The starting design is an antibody Fv that sits mainly on the loops of its target, a bacterial dinitrogenase iron-molybdenum cofactor biosynthesis domain-containing protein. All structures and outcomes here are computational predictions, and none has been measured.

Target sequence: MKIAIPLFKERVSPHFGSSSRLLLVETNGRKISQEAKWEVGAGSPVEMARRLVDLGVEKLICGGIQSYCKEWLIKKGLIVVDNQKGAAEEIIRNLLQSER

Starting design: VH: EVKLQESGAELVKPGASVKLSCKASGYTLTDSFMDWVKQRPGQGLEWIGNIYLRSGTTNYNEKFKNKATLTVDTSSSTAYMQLSSLTSDDSAVYYCARDYFDDDDDDITGLAFWGQGTSVTVSS VL: DIVMTQSQKFMSTSVGDRVSITCKASQNVNDHLSWYQQKPGKSPKPLIYWASKRSTGVPDRFTGSRSGTDFTLTISNVQSEDLADYFCEQEFGGKGTFGAGTKLELK

In silico complex, binder last:
Amino acid sequence: MKIAIPLFKERVSPHFGSSSRLLLVETNGRKISQEAKWEVGAGSPVEMARRLVDLGVEKLICGGIQSYCKEWLIKKGLIVVDNQKGAAEEIIRNLLQSER
Amino acid sequence: EVKLQESGAELVKPGASVKLSCKASGYTLTDSFMDWVKQRPGQGLEWIGNIYLRSGTTNYNEKFKNKATLTVDTSSSTAYMQLSSLTSDDSAVYYCARDYFDDDDDDITGLAFWGQGTSVTVSS
Amino acid sequence: DIVMTQSQKFMSTSVGDRVSITCKASQNVNDHLSWYQQKPGKSPKPLIYWASKRSTGVPDRFTGSRSGTDFTLTISNVQSEDLADYFCEQEFGGKGTFGAGTKLELK
Repeated sequence: MKIAIPLFKERVSPHFGSSSRLLLVETNGRKISQEAKWEVGAGSPVEMARRLVDLGVEKLICGGIQSYCKEWLIKKGLIVVDNQKGAAEEIIRNLLQSER
Repeated sequence: EVKLQESGAELVKPGASVKLSCKASGYTLTDSFMDWVKQRPGQGLEWIGNIYLRSGTTNYNEKFKNKATLTVDTSSSTAYMQLSSLTSDDSAVYYCARDYFDDDDDDITGLAFWGQGTSVTVSS
Repeated sequence: DIVMTQSQKFMSTSVGDRVSITCKASQNVNDHLSWYQQKPGKSPKPLIYWASKRSTGVPDRFTGSRSGTDFTLTISNVQSEDLADYFCEQEFGGKGTFGAGTKLELK
């Protein structure tokens, strides 16, 4: 599963689309098979949403997200887990523990 | 309340090194960054770099990449900045500052807490 | 590198006036812009973060706004305690850059 987490200062970005980096994680069962931090340019939430689709992201874990972006991403087939906060490494650790 | 206590004034010779400290007290959030800022007399603020208190990951202003080294001791809640190969251009006040995470707002507040500043004077 | 330009080094005002201090980013930094106030001999104090949100304890007369890469700090009903240096700072990409500062003075 390909998972994206928009970052700000090593945390889940509090505002979707405002981040400068994406944490991209690919999982195989309960293990991380690939992990990368991707630098992204400044732009709008729409531009970030389009980028996630183009990258083949299957699950978005993010902070606050505008309703129109969330709905559009869901229509494109993404699972959107919004209103998350905290250190990104904790979010991933907890996610892997809950995948049973 | 978070308080940042910086080390005392330094008088140093050209070519030497100095290590400044910034100790956090009150309560400490390991998921935040400590930033370092330079201010020469009568001049503006220059961002030197920051360090992630949880992991020690650093970001540097390219101008200071060969001048400043940032470290952290998480057990004592103390951040350090070492300045090397000192010249008169390094004579300044150096601030530490850190962000804050509002539990109710989820936003990172910018540099919410500032130390009192450490004066470094490089004398020839 | 991202450059933050405060084109006004000095601004003269009177108590009760409205003033606007500007800051321009050399590229899009989204809302990752903060404003700080500094008085002589003191550490900077936070005013605004995320372009428009007031820091704790900052009076309502301070407002921040953004139009693209142009950022504005507006002080309505200027008070004598507002006479200080004002700095903008961006943190897009996790690296900061300060503007050169604007000194607000009495006429």

The prefixes H: and L: mark the antibody's heavy and light chains, and residues without a prefix belong to the target. Numbering runs sequentially along each chain.

Charge pairing shapes much of the starting interface. H:Asp99 and L:Glu91 form salt bridges with Lys9, H:Asp31 with Arg11, H:Asp106 with Lys85, and H:Arg54 with Glu90. Among the aromatic residues, H:Phe33 lies against Lys9 and Glu10, H:Tyr52 against Glu10, and L:Trp50 against Phe8, Pro14 and His15. The light chain also reaches the loops around Ser18 and Ala42. Each step makes one or more swaps in the parent, the best design so far, and is compared with it.

Problem: Step 1 replaces neighbouring glycines in CDR-L3 through L:G93Y and L:G94D. How does the design fare?

Solution: It ranks better and becomes the parent. L:Gly93 offers a backbone hydrogen bond to Ser20, whereas the tyrosine rests against that residue. L:Gly94 has no lasting contact, but the aspartate forms a salt bridge with Arg21, touches Lys9 and hydrogen-bonds to its backbone. L:Phe92 also gains contact with Ser19 and a backbone hydrogen bond to Ser20. These gains seem to outweigh placing an acid near Glu10, though neither swap can be credited alone.

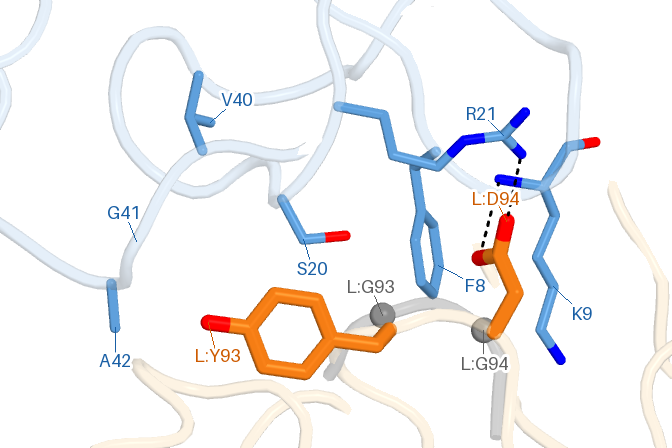
L:G93Y and L:G94D are shown with old side chains in gray, new ones in orange, and target residues including Lys9, Ser20 and Arg21 in blue. In every panel, a dashed line is a polar contact in that particular model; only those that persist from model to model count as bonds in the text.

Problem: Step 2 pairs H:F33W in CDR-H1 with H:R54H in CDR-H2. What happens?

Solution: The variant ranks far worse, with no reliable placement on the target. In the parent, H:Phe33 covers Lys9 and Glu10, while H:Arg54 pairs with Glu90 despite nearby Arg93. Histidine, shorter and mostly neutral, would probably lose that salt bridge, but its effect cannot be separated from the tryptophan's.

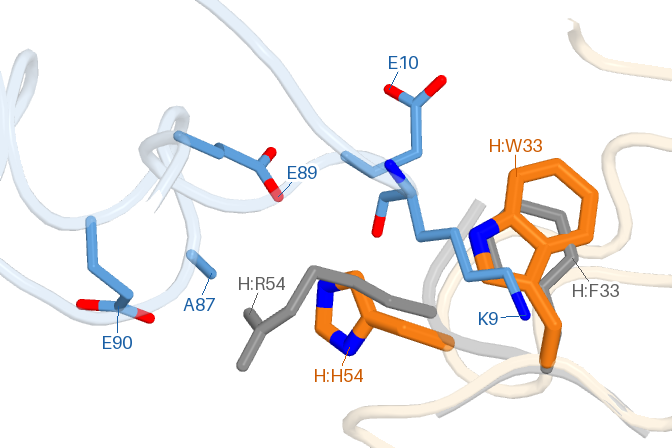
H:F33W and H:R54H are overlaid on the parent's pose near Lys9, Glu10 and Glu90.

Problem: What does L:N30E, in CDR-L1, do in step 3?

Solution: The design ranks worse. The asparagine hydrogen-bonds to the Ser18 backbone and sits against Ala42, while glutamate only grazes Ser18, Ala42 and Gly43. A short amide that can donate a hydrogen bond apparently suits these uncharged loop residues better than a longer acid.

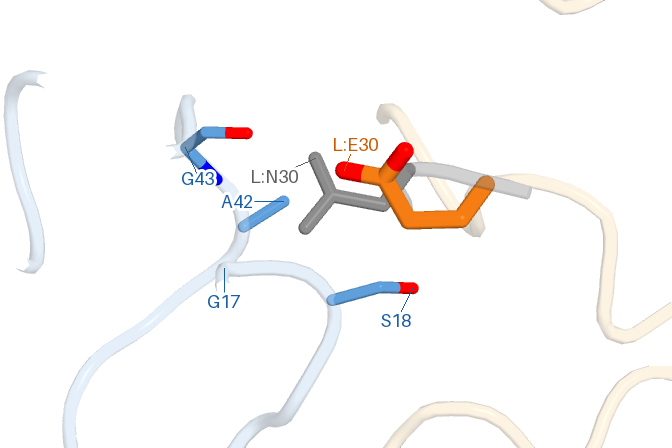
L:N30E appears beside Ser18, Ala42 and Gly43.

Problem: Step 4 introduces amides through H:Y52Q in CDR-H2 and H:D103N in CDR-H3. Where does it rank?

Solution: About level with the parent, so neither swap is kept. The tyrosine's packing against Glu10 gives way to a glancing contact with Lys9 and Glu10, which suggests the ring is not essential. H:Asn103 retains the aspartate's hydrogen bond to Lys85, which comes from the antibody's backbone and needs no side-chain charge.

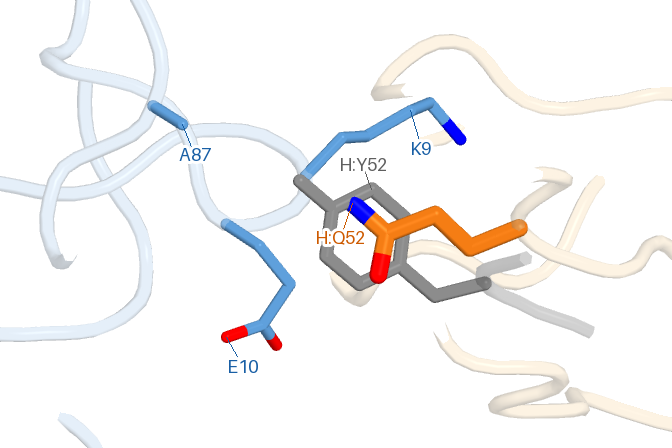
H:Y52Q is shown with Lys9, Glu10 and Ala87.

Problem: Step 5 adds a hydroxyl with H:F33Y and lengthens an acid with L:D94E. What is the result?

Solution: It ranks far worse, and the predicted complex becomes uncertain. Both parent residues touch Lys9, and L:Asp94 also links the Lys9 backbone to Arg21. Extra length or an added polar group may upset a close fit there, and either swap could be responsible.

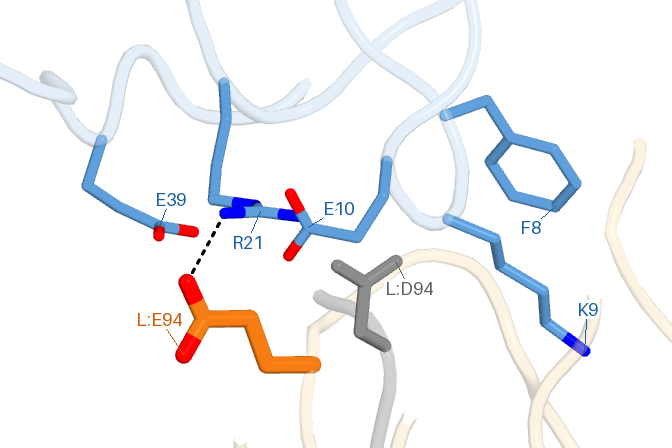
L:D94E is drawn among Lys9, Glu10 and Arg21.

Problem: In step 6, H:D104Q removes a charge from CDR-H3. How does the ranking respond?

Solution: It hardly moves, and the parent stays. The aspartate only brushes Lys85 and the glutamine has no stable partner, so this position seems peripheral. A salt bridge from H:Asp31 to Arg11 appears elsewhere, without evident benefit.

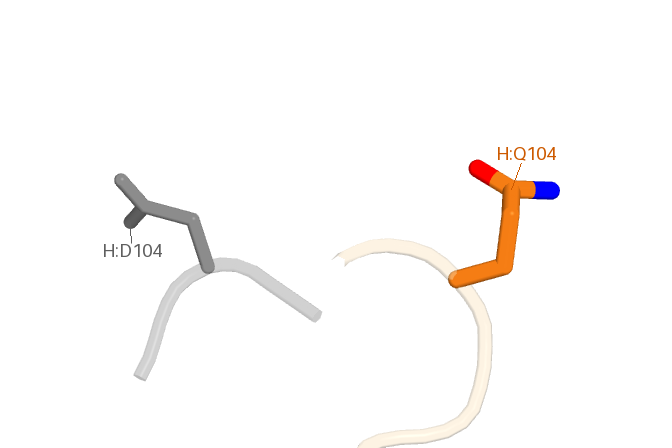
H:D104Q is shown with the parent overlaid on the new pose and no target residue close enough to draw.

Problem: Step 7 makes the swap H:D99M, also in CDR-H3. How does it compare?

Solution: Far worse than the parent, with no dependable pose. H:Asp99 lies against Lys9 and forms a salt bridge with it. Methionine cannot balance a positive charge, so the likely lesson is that this basic part of the target favors an acidic partner.

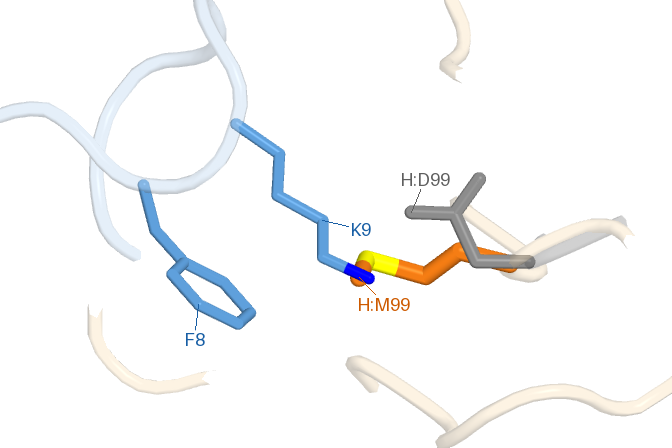
H:D99M is overlaid on the parent's pose beside Phe8 and Lys9.

Problem: What follows in step 8 from H:I108G in CDR-H3 together with L:F92I in CDR-L3?

Solution: The ranking is essentially unchanged, and neither swap carries forward. Glycine gives up the contacts of H:Ile108 with Phe8 and Pro14. L:Ile92 loses the phenylalanine's reach to Ser19 and Gly41, but still touches Ser20 and Ala42 and keeps its backbone hydrogen bond to Ser20. L:Tyr93 picks up Gly41, perhaps compensating in part.

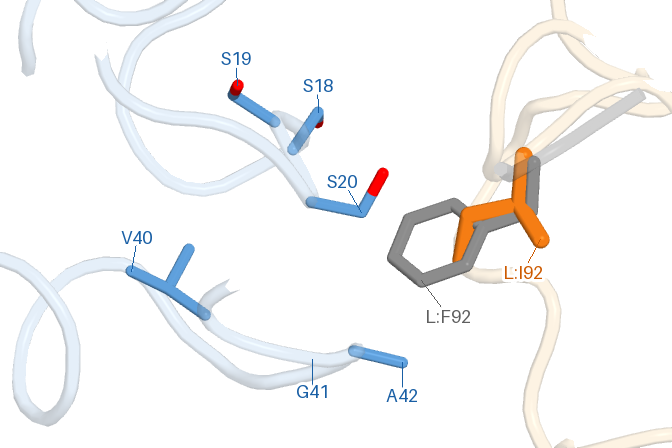
L:F92I appears with Ser19, Ser20, Gly41 and Ala42.

Problem: Step 9 places an acid in CDR-H2 with H:Y52E. What is the outcome?

Solution: The design ranks far worse and cannot be placed with confidence. The tyrosine rests on Glu10, so its replacement would put negative charges side by side. Since the similarly sized, neutral glutamine is tolerated in step 4, repulsion is a likelier cause than loss of the ring.

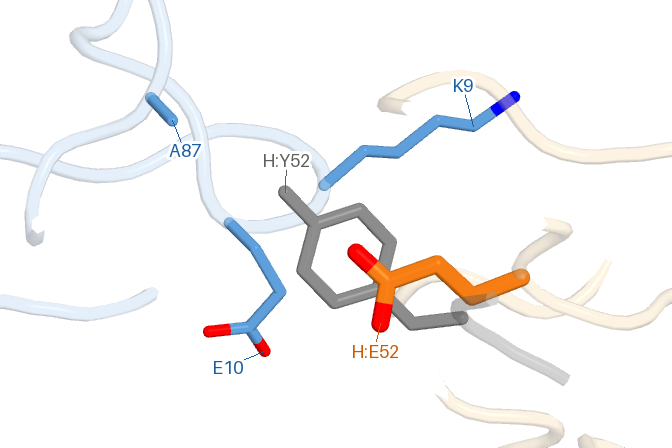
H:Y52E is drawn next to Lys9, Glu10 and Ala87.

Problem: Step 10 combines H:Y52I with H:D105Y in CDR-H3. How does the pair do?

Solution: It ranks far worse, leaving the pose unresolved. Branched isoleucine may fit against Glu10 less well than tyrosine or glutamine. Alternatively, although H:Asp105 has no regular target contact, a bulky ring there might reshape the loop. The contacts do not settle which matters.

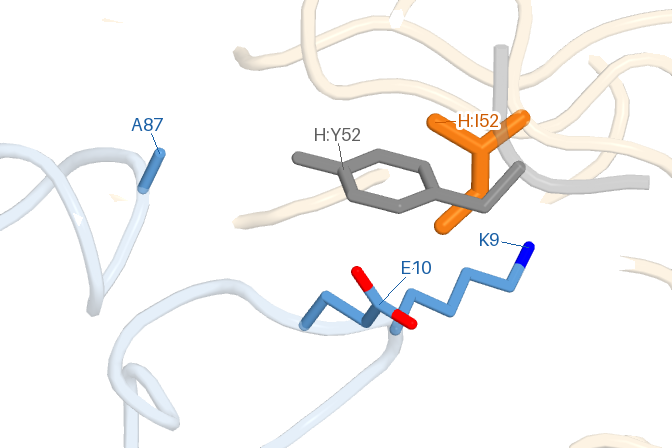
H:Y52I is shown near Lys9, Glu10 and Ala87.

Problem: Step 11 shortens a CDR-L3 acid with L:E91D. Where does this leave the design?

Solution: It ranks better, and the swap joins the parent. Aspartate preserves the glutamate's packing and salt bridge with Lys9 and adds contact with Phe8, while H:Ile108 now reaches Arg11. The shorter side chain plausibly lets the surfaces fit more closely while supplying the same charge.

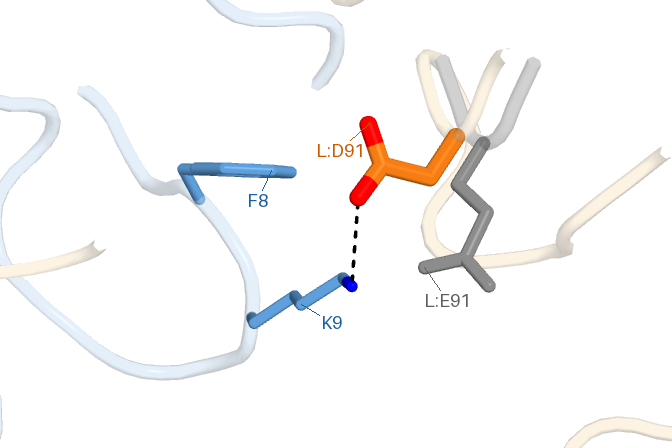
L:E91D appears beside Phe8 and Lys9.

Problem: What comes of H:D31R in CDR-H1 plus L:D91G in step 12?

Solution: This variant ranks far worse and yields no trustworthy complex. Glycine cannot supply the salt bridge to Lys9 or the side-chain packing with Phe8. H:Asp31 touches Ala87 and hydrogen-bonds through its backbone to Arg11, so arginine there would bring like charges close. Either change could account for the drop.

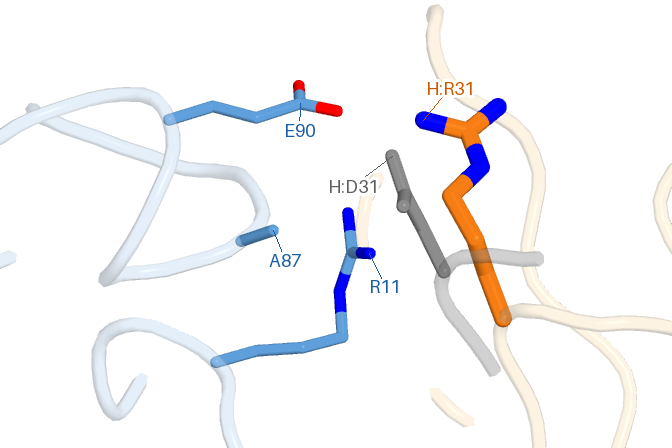
H:D31R is drawn with Arg11, Ala87 and Glu90.

Problem: Step 13 applies L:D91E and L:D94F within CDR-L3. How do they rank?

Solution: Far worse, with no convincing pose. L:D91E merely restores a residue that pairs with Lys9 in the previous parent, which points to L:D94F as the main cause. Phenylalanine's ring can replace neither the aspartate's salt bridge with Arg21 nor its hydrogen bond to the Lys9 backbone.

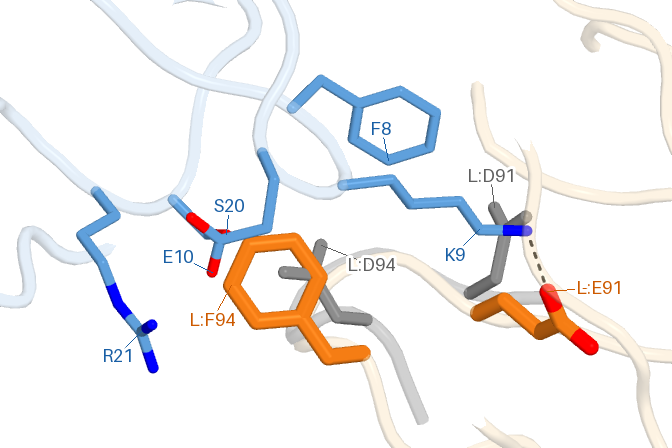
L:D91E and L:D94F are shown among Phe8, Lys9 and Arg21.

Problem: Step 14 brings L:N30P to CDR-L1 and L:W50A to CDR-L2. What is their effect?

Solution: The design ranks far worse, and its placement is unreliable. L:Asn30 hydrogen-bonds to the backbones of Ser18 and Gly43, which proline's side chain cannot do. L:Trp50 spans Phe8, Pro14, His15 and Ser18, much more surface than alanine could cover. Both losses may contribute.

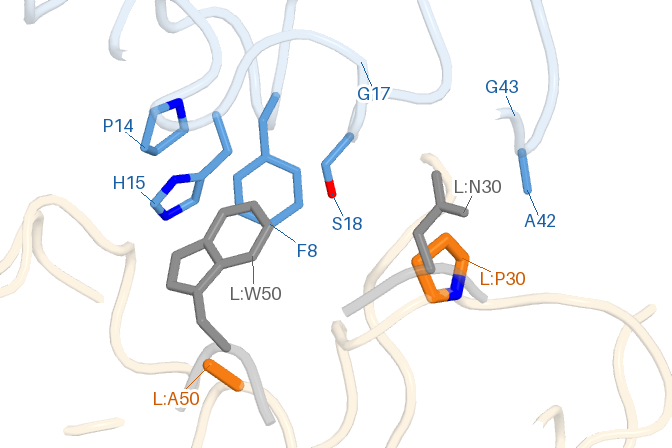
L:N30P and L:W50A appear with Phe8, Pro14, His15, Ser18 and Gly43.

Problem: How does H:R54L fare on its own in step 15?

Solution: It ranks worse. Leucine still touches Glu89 and Glu90 but lacks the arginine's salt bridges to them, suggesting that charge pairing is worth the proximity to Arg93. Contacts also shift elsewhere: H:Asp106 pairs with Lys85 as H:Asp103 lets go, CDR-H3 gains contacts with Pro14 and His15, and L:Asn30 loses its Ser18 hydrogen bond and Ala42 packing.

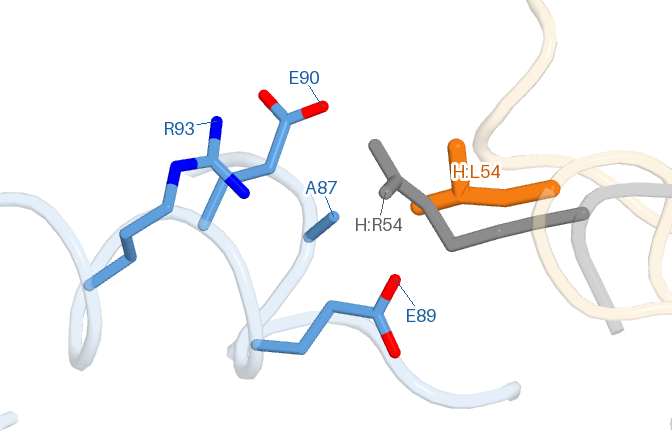
H:R54L is drawn near Glu89, Glu90 and Arg93.

Problem: Step 16 installs aromatic rings through H:R54W and H:D103Y. What results?

Solution: The pair ranks far worse, and no pose is well supported. Tryptophan cannot form the salt bridges to Glu89 and Glu90, but leucine loses them at a smaller cost. Added bulk may therefore matter too, either here or where the H:Asp103 backbone bonds to Lys85.

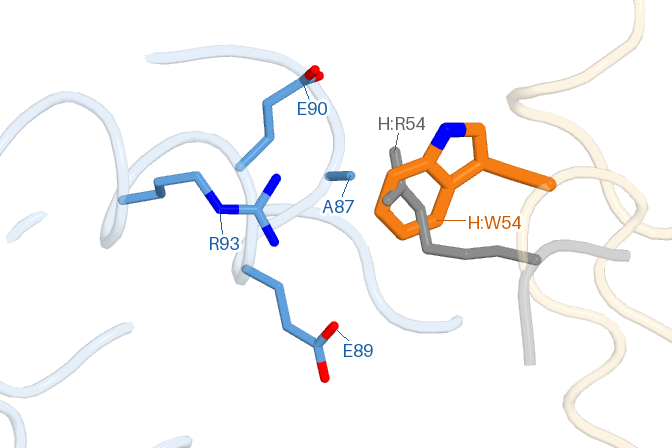
H:R54W is shown beside Ala87, Glu89, Glu90 and Arg93.

Problem: Step 17 couples H:F33W in CDR-H1 with H:D105E in CDR-H3. How does it compare with the parent?

Solution: It ranks far better, and both swaps carry forward. Tryptophan keeps the phenylalanine's contacts with Lys9 and Glu10 and adds a hydrogen bond to the Lys9 backbone, as its ring NH allows. H:Asp105 skims Lys85, while the glutamate has no persistent contact. Elsewhere, H:Asp99 switches its salt bridge from Lys9 to Arg11, H:Tyr52 gains contact with Arg11, and H:Arg54 trades its Glu89 bridge for packing against Ala87.

The contacts suggest a role for tryptophan, but neither swap is tested alone. Its presence here also makes H:R54H the likelier cause of the drop in step 2.

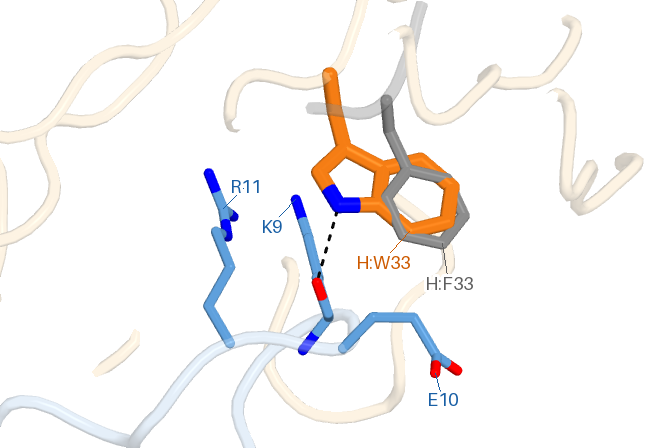
H:F33W appears with Lys9, Glu10 and Arg11.

Problem: What happens when step 18 makes the swaps H:R54Y and L:D94K?

Solution: The variant ranks far worse, without a credible pose, and the parent stands. Tyrosine removes the charge that pairs with Glu90, and lysine puts a positive charge where L:Asp94 meets Lys9 and Arg21. Both changes probably work against the target's charge pattern.

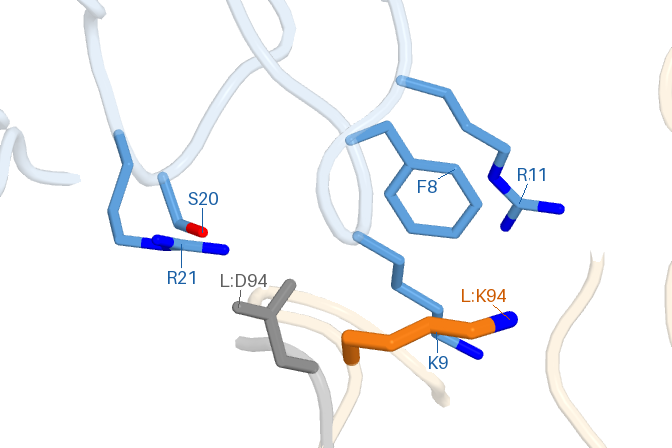
L:D94K is overlaid on the parent's pose near Lys9, Arg11 and Arg21.

The best design overall comes from step 17. It carries H:F33W, H:D105E, L:E91D, L:G93Y and L:G94D, ranks far better than the start, and has a confidently predicted interface.

Final design: VH: EVKLQESGAELVKPGASVKLSCKASGYTLTDSWMDWVKQRPGQGLEWIGNIYLRSGTTNYNEKFKNKATLTVDTSSSTAYMQLSSLTSDDSAVYYCARDYFDDDEDDITGLAFWGQGTSVTVSS VL: DIVMTQSQKFMSTSVGDRVSITCKASQNVNDHLSWYQQKPGKSPKPLIYWASKRSTGVPDRFTGSRSGTDFTLTISNVQSEDLADYFCEQDFYDKGTFGAGTKLELK

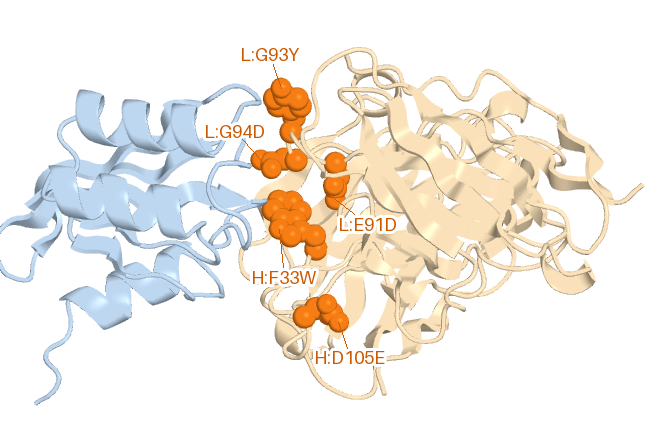
The whole final complex shows the target in pale blue and the antibody in pale orange, with side chains that differ from the start as orange spheres.

The predictions favor a binder that surrounds the target's Phe8 to Arg11 stretch with short acids and aromatic rings. L:Asp91 pairs with Lys9, L:Asp94 with Arg21, and H:Asp99 with Arg11, while H:Trp33 and L:Asp94 hydrogen-bond to the Lys9 backbone. Around that core, they favor positive H:Arg54 facing Glu90, a neutral residue such as H:Tyr52 beside Glu10, and the small amide of L:Asn30 at Ser18 and Gly43. The broad ring of L:Trp50 over His15 also looks worth keeping, though it is changed only in a pair. There appears to be more freedom at H:Asp104, H:Ile108 and L:Phe92.

The predictions disfavor removing the acids that face Lys9, Arg11 and Arg21, replacing H:Tyr52 or L:Asn30 with glutamate, and giving up the charge of H:Arg54. Near Lys9, they favor matching side-chain length as well as charge, with aspartate preferred to glutamate at L:Asp91.